# Editing a nanobody against a methyltransferase-like protein

The target is a methylated-DNA-protein-cysteine methyltransferase-like protein from Gammaproteobacteria.

Target sequence: MTATFNDQVYSILSQIPAGSVTSYGEIAKLAGYPSHARQVARVLKNLPKDTKLPWHRVLNSRHHIALPIDSPSGQQQRQRLLDEGAQIVGVRVSFPSSSSRLS

Starting nanobody, numbered sequentially like the target: QVQLQESGGGLVQAGGSLRLSCTTSGRTFETLISSWFRQAPGEEREFVGAIQWRNGSTYYADSVKGRFTISRDNAKNTFYLQMNSLKTEDTAVYYCAALVRRPGRNSRLQTYWGQGTQVTVSS

All structures and binding outcomes here are computer predictions, not measurements.

Variant 1. With p.Leu32Tyr + p.Pro103Arg, the binder is predicted to bind more tightly than the starting design. In CDR1, Tyr32 rests against target Pro17 as leucine did, and aromatic rings generally pair well with proline. In CDR3, Arg103 grazes target Leu102, where proline had no stable contact. Binder Gln110 and Thr111 gain contacts with target Glu26 and Lys29, respectively, while binder Ile33 loses its packing against target Gln15. Neither edit can be credited alone. Both carry forward into the reference, the best design so far, on which each new variant is built.

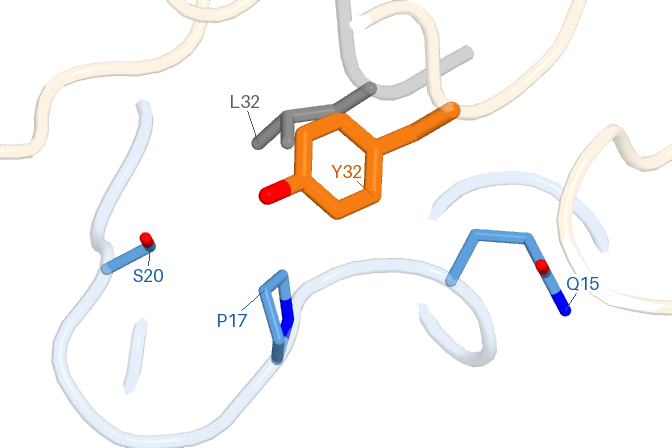
The p.Leu32Tyr edit near target Gln15, Pro17 and Ser20, with the old side chain gray, the new one orange and target residues blue. The close-ups each come from a single predicted structure, whose polar contacts are dashed; the text goes by what most predictions agree on, which may be fewer bonds.

Variant 2. In this binder, p.Tyr32Gln + p.Gln52Leu sharply reduces predicted binding. The complex cannot be modelled reliably, so only the old contacts offer clues. The edits remove the ring beside target Pro17 and the CDR2 amide that hydrogen-bonds to target Gln15, and either loss could matter. The reference stands.

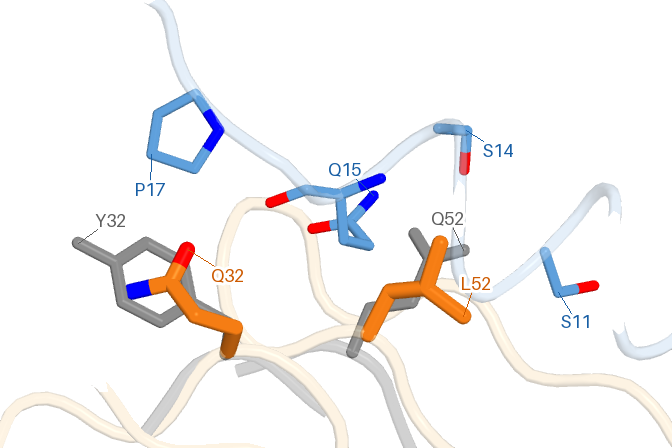
The p.Tyr32Gln + p.Gln52Leu edits with target Ser11, Ser14, Gln15 and Pro17.

Variant 3. With p.Ile33Val installed, the nanobody is expected to be a superior binder. Isoleucine only brushes target Ser11, Gln15 and Leu30, whereas valine settles against the helical residues Gln15 and Leu30. Losing one carbon while keeping the beta branch may let CDR1 sit more comfortably. Although binder Thr111 loses its backbone hydrogen bond to target Lys29, this variant becomes the reference.

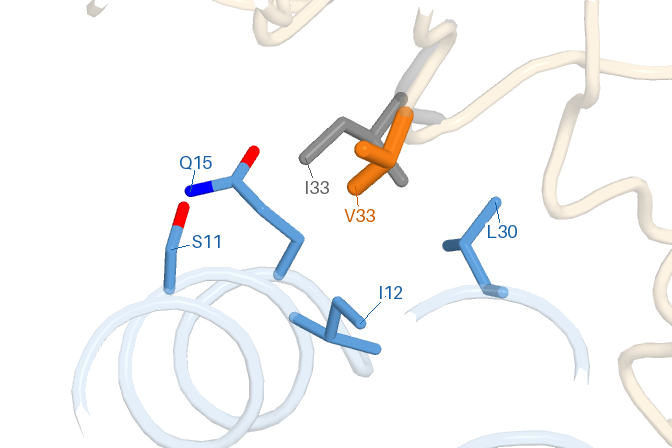
The p.Ile33Val edit with target Ser11, Ile12, Gln15 and Leu30.

Variant 4. The predicted effect of p.Val33Leu is to reduce binding greatly. Leucine keeps the contacts with target Gln15 and Leu30 and also reaches Ile12, but binder Gln52 loses a hydrogen bond to target Ser11. The longer side chain may gain its extra contact by displacing its neighbours. Val33 stays.

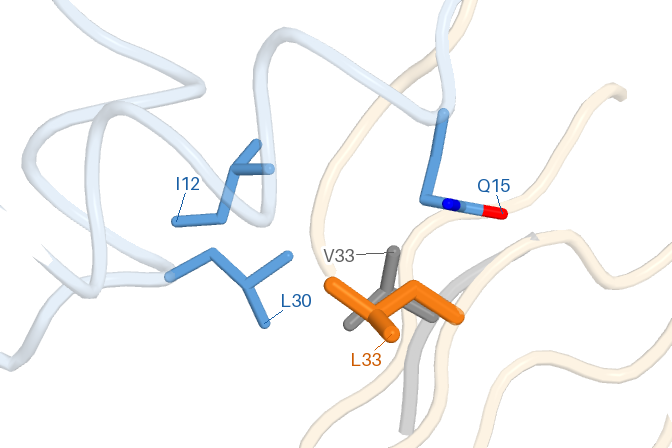
The p.Val33Leu edit with target Ile12, Gln15 and Leu30.

Variant 5. Once p.Tyr32Arg + p.Arg105Phe is introduced, the nanobody becomes a far weaker binder in the prediction. No dependable binding arrangement emerges. In the reference, binder Tyr32 lies against target Gln15 and Pro17, while binder Arg105 has no lasting contact. Trading the ring for a flexible, charged chain is a plausible cause, although Phe105 could also disturb CDR3. Neither edit is kept.

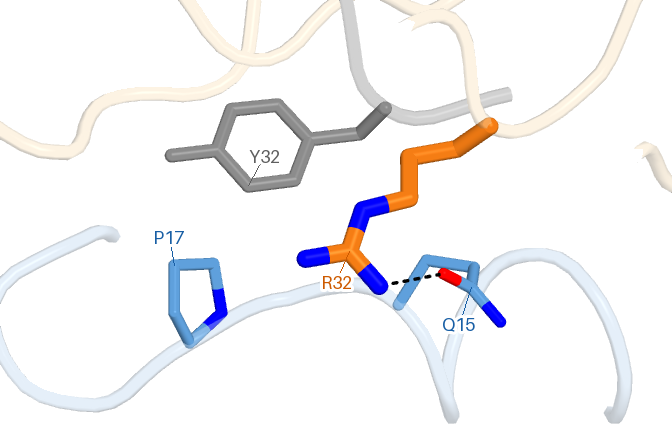
The p.Tyr32Arg edit with target Gln15 and Pro17.

Variant 6. Assessed with p.Leu99Trp + p.Ser107Gly, the binder is predicted to fall far below the reference. Leu99 lightly touches target Ile12, Thr22 and Leu30, whereas tryptophan presses against these and Ile16. Gly107 gives up packing against target Phe95 and gains a backbone hydrogen bond to target Ser20. Elsewhere, binder Tyr59, Leu109 and Gln110 lose contacts with target Ser11, Thr22 and Glu26, respectively. The bulky indole may wedge the surfaces apart, but the edits are not tested separately, and the pair is discarded.

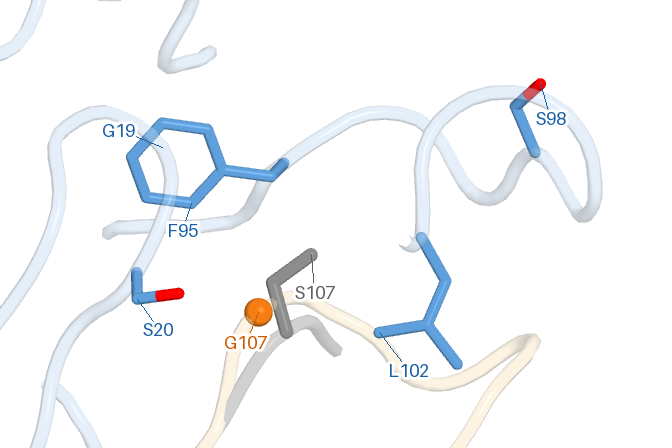
The p.Ser107Gly edit with target Gly19, Ser20, Phe95, Ser98 and Leu102.

Variant 7. With p.Thr111Phe, the binder is predicted to bind much less tightly. Binder Thr111 hydrogen-bonds to target Glu26 through both its backbone and its hydroxyl, and nestles against target Lys29 and Leu30. A phenyl ring is probably too large for this spot beside the helix, though the variant yields no trustworthy complex to inspect. Thr111 stays.

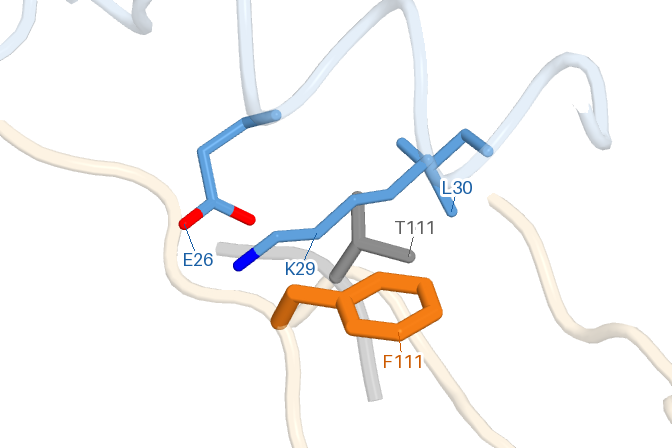
The p.Thr111Phe edit with target Glu26, Lys29 and Leu30.

Variant 8. In this binder, p.Arg101Met reduces computed binding. Binder Arg101 leans on target Leu102 in the reference, while methionine merely skims target Ser20. The shorter, uncharged side chain may lack the reach or polar tip that suits this target loop. The reference is unchanged.

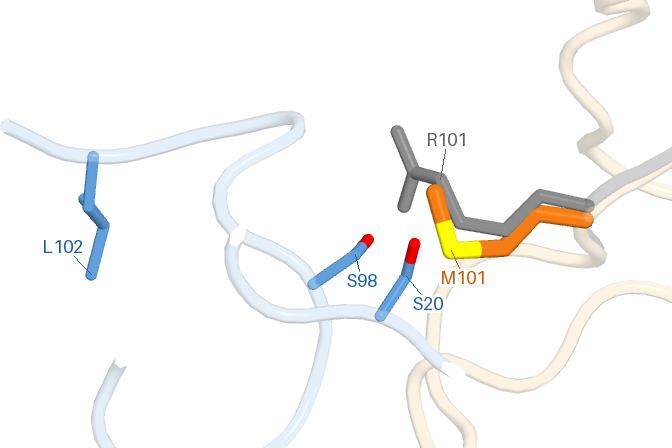
The p.Arg101Met edit with target Ser20, Ser98 and Leu102.

Variant 9. With p.Ala98Leu + p.Thr111Ile installed, the nanobody is expected to be a greatly inferior binder. Its placement on the target is uncertain. Binder Ala98 and Thr111 both lie by target Leu30, so enlarging them together may crowd the helix. Isoleucine also lacks the hydroxyl that bonds to the backbone of target Glu26. Both edits are dropped.

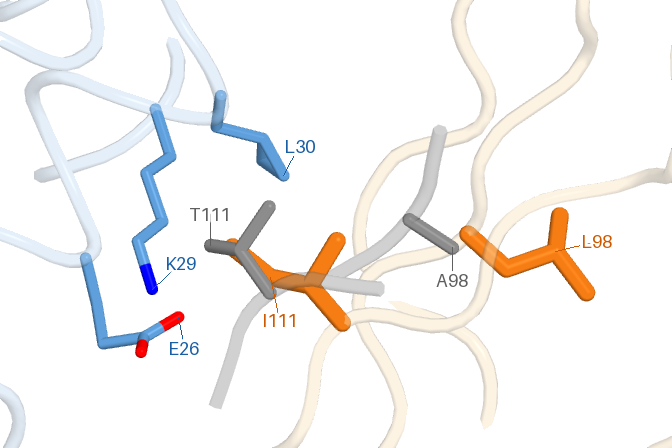
The p.Ala98Leu + p.Thr111Ile edits with target Glu26, Lys29 and Leu30.

Variant 10. The predicted effect of p.Ser107Gly + p.Gln110Arg is to improve binding. Arg110 retains glutamine's packing against target Glu26 and adds a salt bridge to it. Gly107 again exchanges contact with target Phe95 for a backbone hydrogen bond to target Ser20, while keeping its backbone pairing with target Val21. The charge pair is an attractive explanation, although its contribution is not isolated. Glycine's presence here also suggests that Trp99 is the main liability in variant 6. Both edits enter the reference.

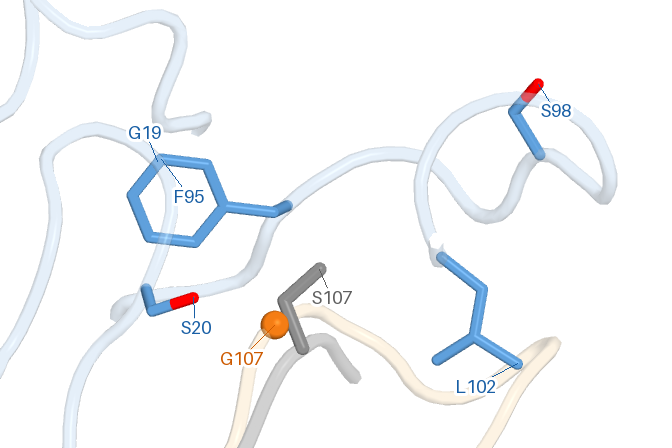
The p.Ser107Gly edit with target Gly19, Ser20, Phe95, Ser98 and Leu102.

Variant 11. Once p.Ala98Ile is introduced, the nanobody becomes a weaker binder in the model. Like alanine, isoleucine makes only glancing contact with target Leu30, and binder Gln52 loses its hydrogen bond to target Ser11. The added bulk seems to shift the fit without providing useful packing. Ala98 stays.

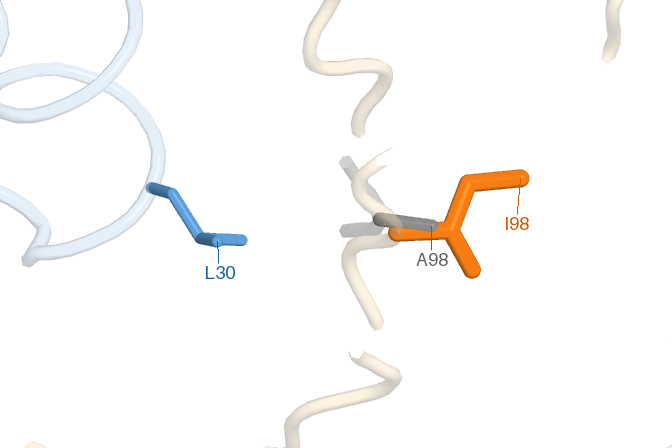
The p.Ala98Ile edit with target Leu30.

Variant 12. Assessed with p.Tyr32Trp + p.Arg101Lys, the binder is predicted to underperform the reference by a wide margin. No reliable complex results. In the reference, binder Tyr32 meets target Pro17, and binder Arg101 hydrogen-bonds to target Ser20. The edits preserve aromatic character and charge, which suggests that exact shape matters at one or both positions. Neither is retained.

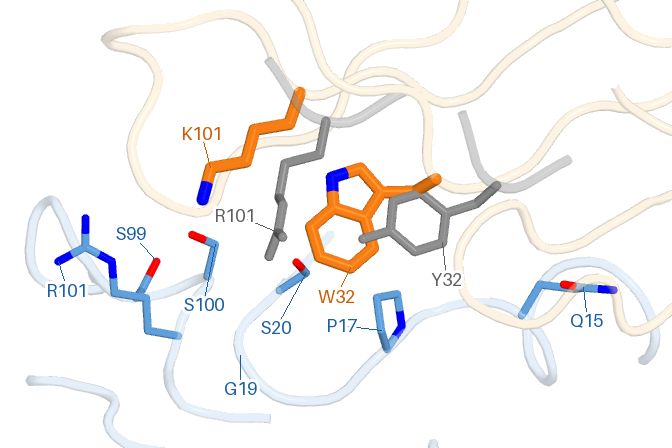
The p.Tyr32Trp + p.Arg101Lys edits with target residues including Gln15, Pro17, Gly19 and Ser20.

Variant 13. With p.Thr111Val, the binder is predicted to bind about as tightly as the reference. Valine loses the hydroxyl's hydrogen bond and the contact with target Lys29, but keeps its backbone bond to target Glu26 and packs against Glu26 and Leu30. Binder Phe37 gains packing against target Leu30, while binder Arg110 loses packing against target Glu26. Since valine resembles threonine in shape, compactness appears more important here than the hydroxyl. The reference keeps Thr111.

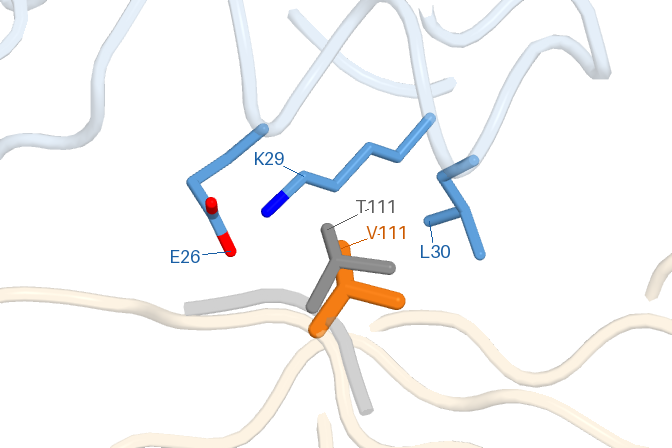
The p.Thr111Val edit with target Glu26, Lys29 and Leu30.

Variant 14. In this binder, p.Phe29Met + p.Arg102Leu lowers predicted binding. Neither position touches the target consistently before or after, and binder Phe37 and Trp113 actually gain packing against target Leu30 and Lys29, respectively. The contacts do not explain the decline. The reference stands.

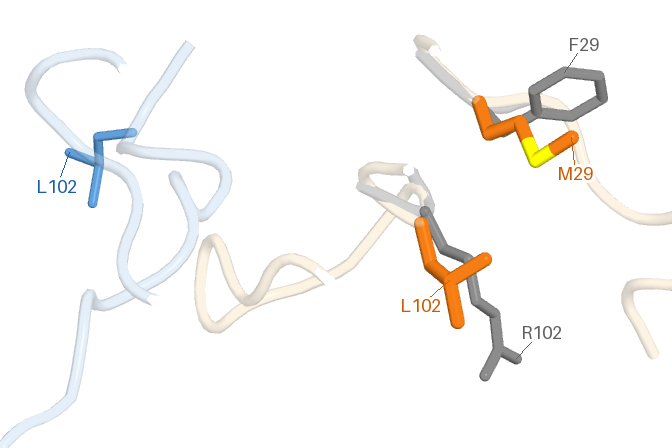
The binder's p.Phe29Met + p.Arg102Leu edits with target Leu102.

Variant 15. With p.Tyr32Arg + p.Asn55Leu installed, the nanobody is expected to be a much poorer binder. It cannot be placed with confidence. As in variant 5, arginine replaces the ring beside target Pro17, and the accompanying edit falls at a position without stable target contact. The repetition points toward Arg32 without isolating it. Neither edit carries forward.

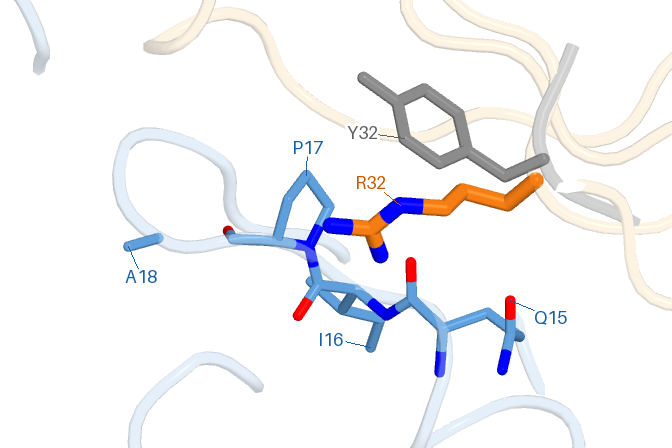
The p.Tyr32Arg edit, laid onto the reference's pose, with target Gln15, Ile16, Pro17 and Ala18.

Variant 16. The predicted effect of p.Gly107Tyr + p.Thr111Asn is to reduce binding severely. The model finds no convincing arrangement. Tyrosine may obstruct the close approach of the binder's backbone to target Ser20 and Val21, while asparagine may fit target Lys29 and Leu30 less well than beta-branched threonine does. Both edits are set aside.

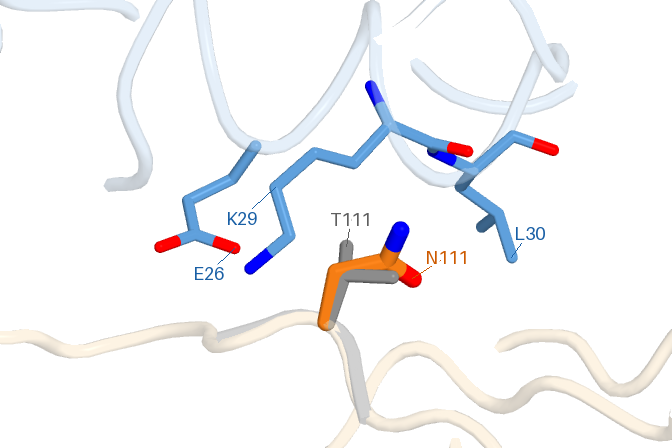
The p.Thr111Asn edit, laid onto the reference's pose, with target Glu26, Lys29 and Leu30.

The best design overall is variant 10, which carries p.Leu32Tyr + p.Ile33Val + p.Pro103Arg + p.Ser107Gly + p.Gln110Arg. Its interface is modelled with confidence, and its predicted binding is far better than that of the starting design.

Final sequence: QVQLQESGGGLVQAGGSLRLSCTTSGRTFETYVSSWFRQAPGEEREFVGAIQWRNGSTYYADSVKGRFTISRDNAKNTFYLQMNSLKTEDTAVYYCAALVRRRGRNGRLRTYWGQGTQVTVSS

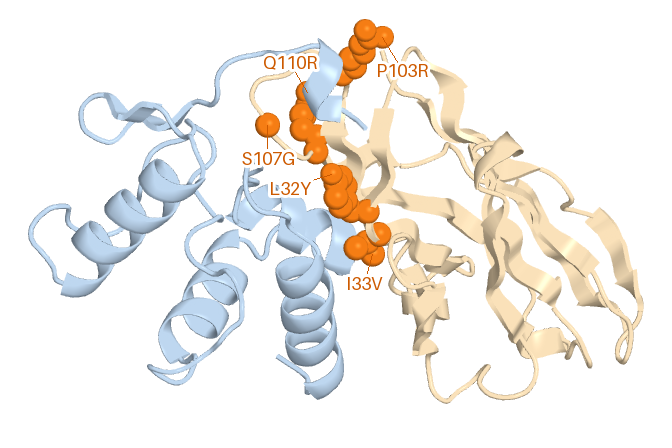
The final complex, with the target pale blue, the binder pale orange and side chains that differ from the start as orange spheres.

The predictions favor a binder whose CDR3 runs closely along the target's Ser20 to Thr22 loop, held by backbone hydrogen bonds from binder Gly107 and Leu109. Arginines suit the surrounding binder positions: Arg101 hydrogen-bonds to target Ser20, Arg108 does so to target His63, and Arg110 pairs with target Glu26. Near target Leu30, modest side chains are preferred, with valine at binder position 33, alanine at 98, leucine at 99 and threonine or valine at 111. The favored design also sets a tyrosine at position 32 against target Pro17 and a hydrogen-bonding glutamine at 52 beside target Ser11 and Gln15, while framework Phe37 and Phe47 add packing.

The clearest things to avoid are larger side chains at binder positions 33, 98 and 111, and methionine at 101. Paired edits also caution, less conclusively, against replacing Tyr32 or Gln52 and against large aromatic residues at 99 or 107. On this surface, the predictions favor a close fit that preserves polar contacts over added hydrophobic bulk.